The binder covers a mostly helical surface on a Streptomyces ketopantoate reductase C-terminal domain-containing protein, where exposed hydrophobic side chains lie among charged ones. Structures and binding outcomes here are all computed, with nothing measured.

Target: MERIRAVLEAAGIDAPVPERVMTAMWHKWVFITTFGAVTSLMRGTVGDVYDTPGGPALGPAVLDEAAAVAAAAGHPVPEEERAATLAVVSASGSPMVPSLYRDLTAGHPTEVEHLFGDLTDRARDFNVATPLLDLATLHLRVHQRRVGAPAAGL

Starting minibinder: SDEEIEEIIEELEEIKERNEDEDEAKEEVAEALLEFLEHYSPENPEMPSFVRIYFGDGDFDESVEDFLEDFGDFSVDELIEFAESLA

This is the structural model for those sequences.
Amino acid sequence: MERIRAVLEAAGIDAPVPERVMTAMWHKWVFITTFGAVTSLMRGTVGDVYDTPGGPALGPAVLDEAAAVAAAAGHPVPEEERAATLAVVSASGSPMVPSLYRDLTAGHPTEVEHLFGDLTDRARDFNVATPLLDLATLHLRVHQRRVGAPAAGL
Amino acid sequence: SDEEIEEIIEELEEIKERNEDEDEAKEEVAEALLEFLEHYSPENPEMPSFVRIYFGDGDFDESVEDFLEDFGDFSVDELIEFAESLA
Repeated sequence: MERIRAVLEAAGIDAPVPERVMTAMWHKWVFITTFGAVTSLMRGTVGDVYDTPGGPALGPAVLDEAAAVAAAAGHPVPEEERAATLAVVSASGSPMVPSLYRDLTAGHPTEVEHLFGDLTDRARDFNVATPLLDLATLHLRVHQRRVGAPAAGL
Repeated sequence: SDEEIEEIIEELEEIKERNEDEDEAKEEVAEALLEFLEHYSPENPEMPSFVRIYFGDGDFDESVEDFLEDFGDFSVDELIEFAESLA
């Protein structure tokens, strides 16, 4: 019974309403962090990244890290959802950037801790390796330090 | 807290009662629930805190639209059931 329930819960089939709502939130979190990490790490649009040699591998690699955290939390990302995310965040010629990227490039504070900090803390708790998300988090934290610092000449 | 959860449940029920149109009720429920989750998330470690990004420098209307896109298959009653489960 418990092994069968665990498989159904991992797939999201017949889950109670509150659990299905949480699963949707986790899938959105995976999407947002993938979109944010790809564009902020590379400082470009989705298309800028994808159309650069080596760029097409980044979106899938970041997505798989975030999805592994979601799966460890009991909210696996099914193939259909993975494909839908990649259609947005890993696409040739796409001019898309998230609001995170706009804040970064405008020199504004970002929501790094709520978006990436929380996710990577959970990754650590689950013993899930997230090197790309960790780099994105570090990059954005360095930005936060810079926007809070006096204009010292760099 | 249990008191904050009771307050949001009452607010959502009022939205449901005053709206004859399910889609209009759902939009108002989504707005109220999303705003509540922003404040509730820091107090509950089980809830992902990323929902708070909807109230940063982002476009709130876009955040509500994204929420409804992801949760639009849930009815008003189901969204209220979710809020009740936080108790």

Swaps are always in the binder. The baseline is the best design so far, initially this one.

## Variant 1

Predicted verdict for E81D with F82Q: binding worsens. In the baseline, both helix 5 residues lie against the target, E81 on V17 and F82 on P18, V21, M22 and M25. The variant has no reliable pose, but polar glutamine plausibly suits that greasy patch poorly.

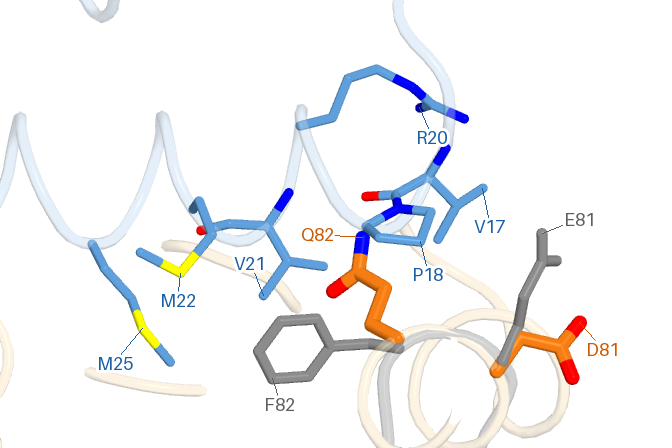
F82Q and E81D overlaid on the baseline pose near target V17, P18, V21 and M25, with old side chains gray, new ones orange and target residues blue. Dashes in these pictures mark polar contacts in a single prediction; the text goes by what most predictions agree on, which may be fewer bonds.

## Variant 2

F50Y with F82M is worth a look, because it is predicted to impair binding. F50, in helix 3, normally sits against target M25, K28, W29 and I32. Burying a hydroxyl there could be costly, as could losing the ring at 82, but the pose is too uncertain to tell.

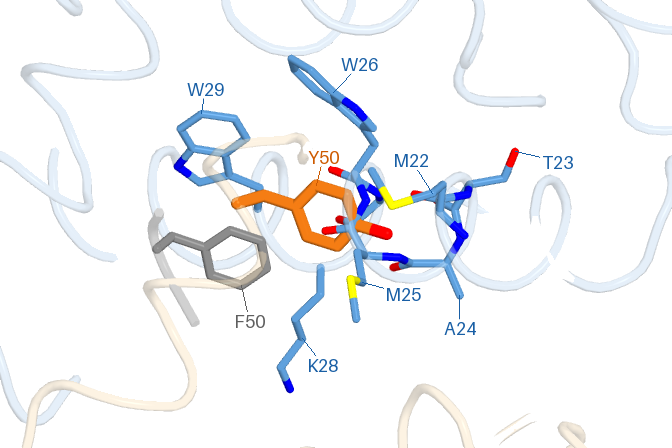
F50Y overlaid on the baseline pose near target M25, K28 and W29.

## Variant 3

With P48Y and F82V, the modelled interface is likely worse than the baseline's. Position 48, in helix 3, trades target M22, W26 and W29 for H114, and binder S49 loses its backbone hydrogen bond to D118. Valine at 82 reaches only target V21, suggesting it is too small for the patch.

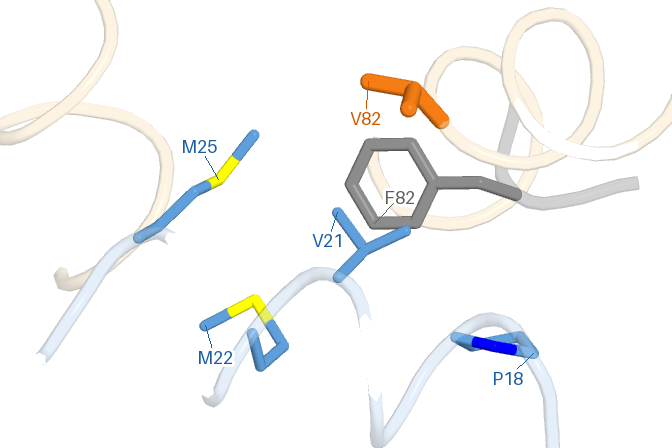
F82V beside target P18, V21, M22 and M25.

## Variant 4

P48S with I53V leaves predicted binding about the same. The pose shifts: S48 has no lasting contact, and position 53, in helix 3, moves from target I32, E111 and L115 to K28. A new salt bridge from binder E46 to target R122 may offset the losses. The baseline stays.

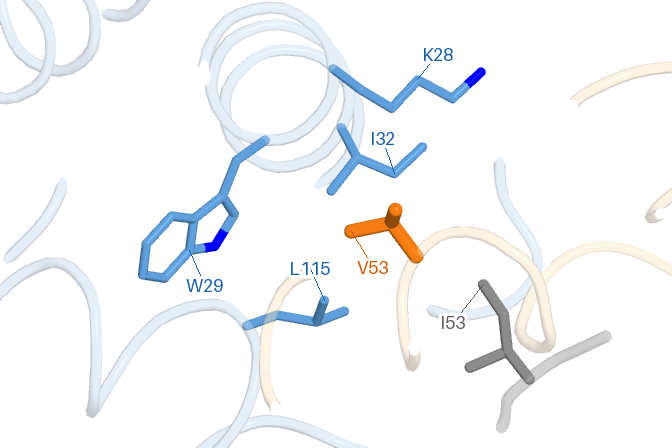
I53V near target K28, W29, I32 and L115, with the old binder overlaid on the new pose.

## Variant 5

The computed verdict on P45F with F82H is much weaker binding. The backbone of loop residue P45 originally hydrogen-bonds to target R122. No dependable pose emerges; losing proline may loosen the loop, and histidine brings polarity to the hydrophobic patch.

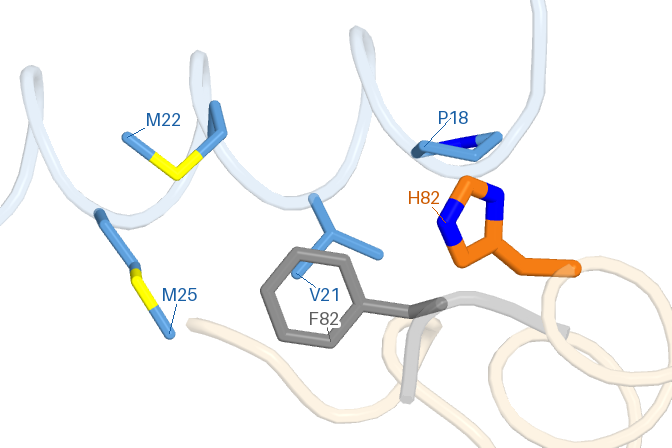
F82H overlaid on the baseline pose near target P18, V21, M22 and M25.

## Variant 6

R52Q with F82L merits attention, as it is expected to weaken binding. In a shifted pose, Q52 in helix 3 still rests on target H114 but lacks arginine's hydrogen bond, while L82 keeps only V21. Hydrophobicity alone may not replace phenylalanine's broad face.

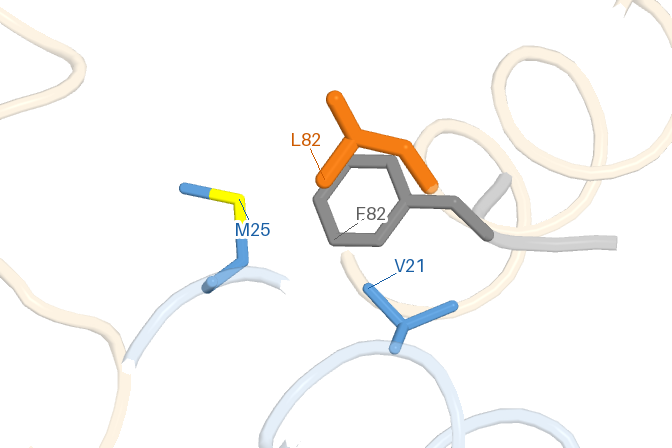
F82L near target V21 and M25, with the old binder overlaid on the new pose.

## Variant 7

For L37V with E78A, the predicted interface is likely far worse than the baseline's. L37, in helix 2, only grazes target M25, whereas E78, in helix 5, lies on V17 and pairs with R20. Alanine cannot make that salt bridge, a possible cause, though the variant's pose is unresolved.

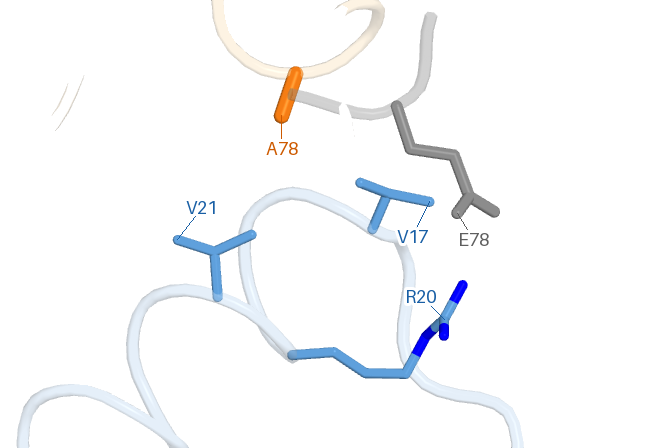
E78A overlaid on the baseline pose near target V17, R20 and V21.

## Variant 8

L37Y with F71L makes the modelled binder bind worse. Y37 finds no stable contact. F71, in helix 4, covers target V21, A24 and M25, but leucine merely brushes the last two, so thinner packing may contribute.

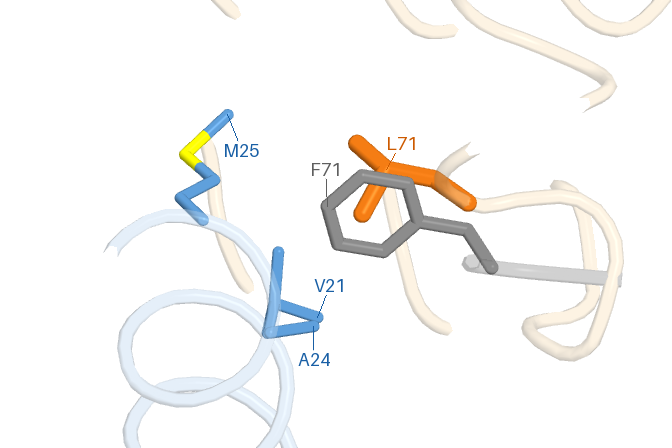
F71L beside target V21, A24 and M25.

## Variant 9

Predicted verdict for G56A with F71M: binding improves greatly. Alanine lightly touches target S99 and D103, where glycine had no regular partner. M71 keeps the V21 contact that leucine lost, and binder I53 gains target K28.

These modest changes hardly explain so large a gain. Alanine may stabilize helix 3, and flexible methionine may fit well, but neither is tested alone. Both carry forward into the new baseline.

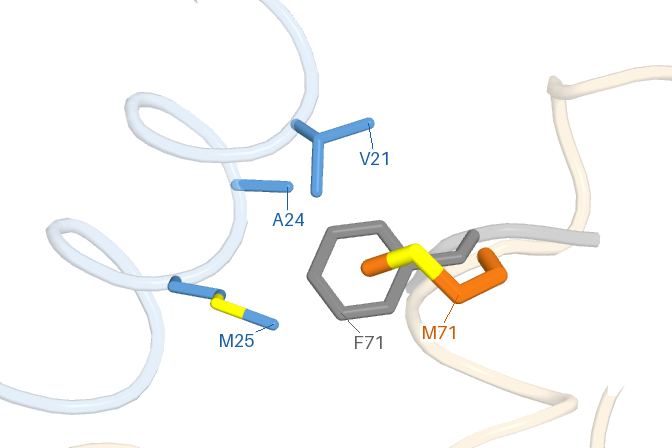
F71M beside target V21, A24 and M25.

## Variant 10

A56V with E81D deserves a look, since it is predicted to reduce binding. V56 presses more closely on target S99, while the shorter D81 only skims V17 and P18. Valine's lower helix propensity or aspartate's reduced reach could be responsible.

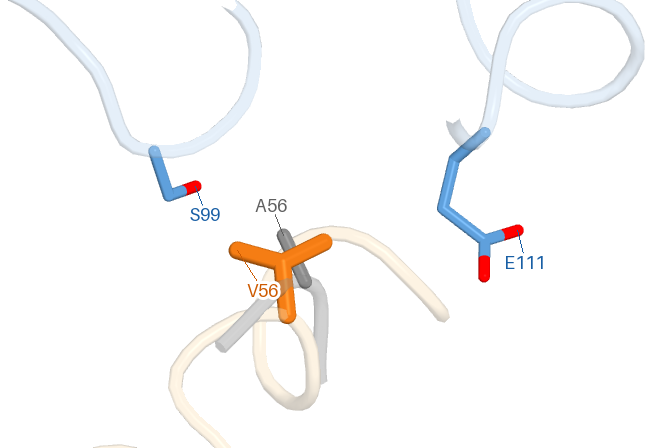
A56V beside target S99 and E111.

## Variant 11

With R52S and E78R, the computed interface is likely much poorer than the baseline's. There, R52 forms a salt bridge with target E111 and rests on H114. Serine removes that charge, and R78 would face the like-charged target R20. Both look unfavorable, although no trustworthy pose confirms it.

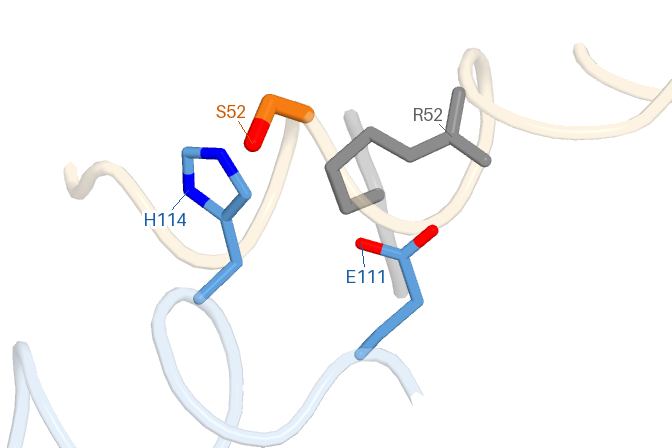
R52S overlaid on the baseline pose near target E111 and H114.

## Variant 12

P48S with I53V, now on the updated baseline, makes little difference to predicted binding. P48 already lacks a steady partner, and serine only grazes target H114. V53 keeps target K28 and W29 but drops L115. Binder R52 loses its bridge to E111 while F74 gains V17, perhaps an even trade. Neither swap is kept.

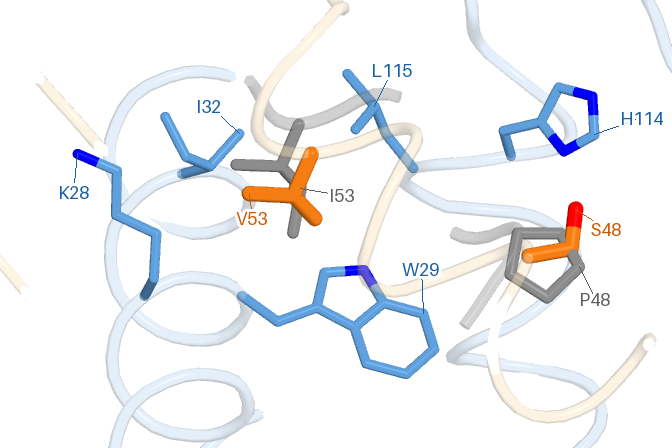
I53V and P48S near target K28, W29, I32, H114 and L115.

## Variant 13

The computed verdict on I53A with D57E is much stronger binding. Position 53 exchanges target K28 and L115 for I32, keeping W29. D57, in helix 3, hydrogen-bonded to target S99; the longer glutamate forms a salt bridge with K28, lies against F31 and I32, and makes a backbone hydrogen bond with R102. Binder A56 now meets I32 and bonds backbone to backbone with S99.

The smaller residue at 53 may let the helix settle closer while glutamate supplies reach, though their contributions are not separated. This pair joins the baseline.

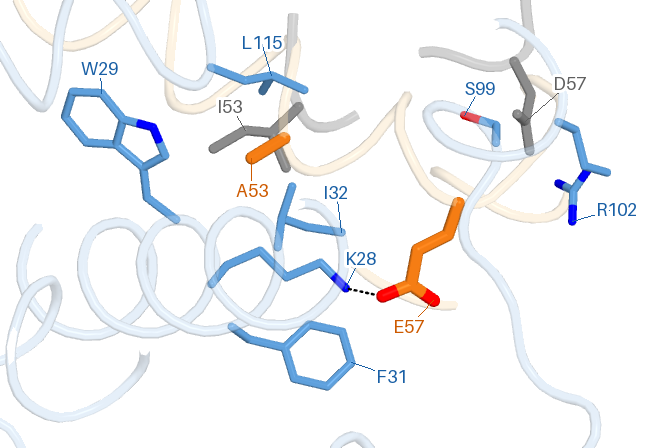
I53A and D57E among target K28, W29, F31, I32, S99, R102 and L115.

## Variant 14

S49P with E78D is worth examining, because it lowers expected binding. S49, in helix 3, hydrogen-bonds to target D118 and the backbone of H114; proline stays in contact but makes neither bond. D78 keeps target V17 yet seems too short to pair with R20. Binder E46 also loses its bridge to R122.

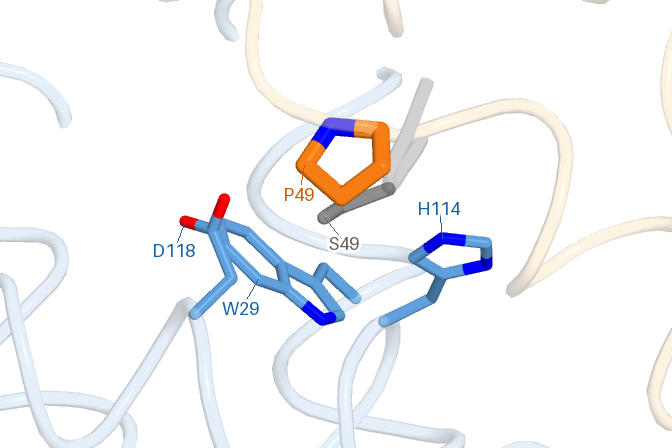
S49P beside target W29, H114 and D118.

## Variant 15

For N44L with F74V, the modelled interface is likely far worse than the baseline's. Both positions lie in loops. L44 loses asparagine's contact with target M22. F74 spans target V17, R20 and V21, whereas valine scarcely reaches R20, probably leaving hydrophobic surface uncovered. Binder E57 also loses its bond to R102.

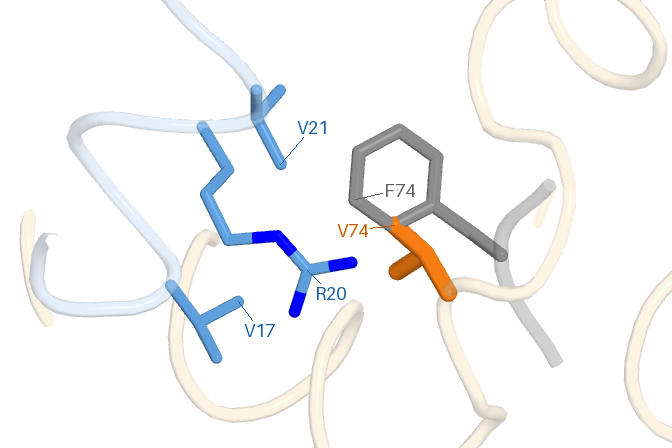
F74V beside target V17, R20 and V21.

## What the predictions favor

The best design is variant 13, carrying I53A, G56A, D57E and F71M, with a confidently modelled interface and far better predicted binding than the start.

Final sequence: SDEEIEEIIEELEEIKERNEDEDEAKEEVAEALLEFLEHYSPENPEMPSFVRAYFAEGDFDESVEDFLEDMGDFSVDELIEFAESLA

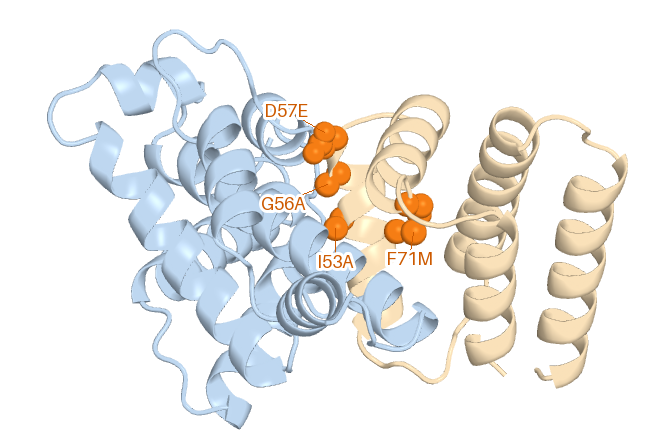
The final complex, with the target pale blue, the binder pale orange and side chains that differ from the start as orange spheres.

Because swaps come in pairs, preferences at single positions remain inferences. The predictions favor broad hydrophobic cover: binder F50 on target M22, M25, W26 and W29, and F74, F82 and M71 around V21. Along helix 3, they favor small alanines at 53 and 56 against target I32, followed by a glutamate at 57 long enough to reach K28.

Around that core, they favor matched polar partners: binder E78 with target R20, R52 with E111, E46 with R122, and the S49 hydroxyl with D118. Position 48 appears tolerant of serine. The changes to avoid are smaller or more polar residues in place of the phenylalanines at 74 and 82, a shortened or reversed charge at 78, and the loss of hydrogen-bonding side chains at 49 and 52.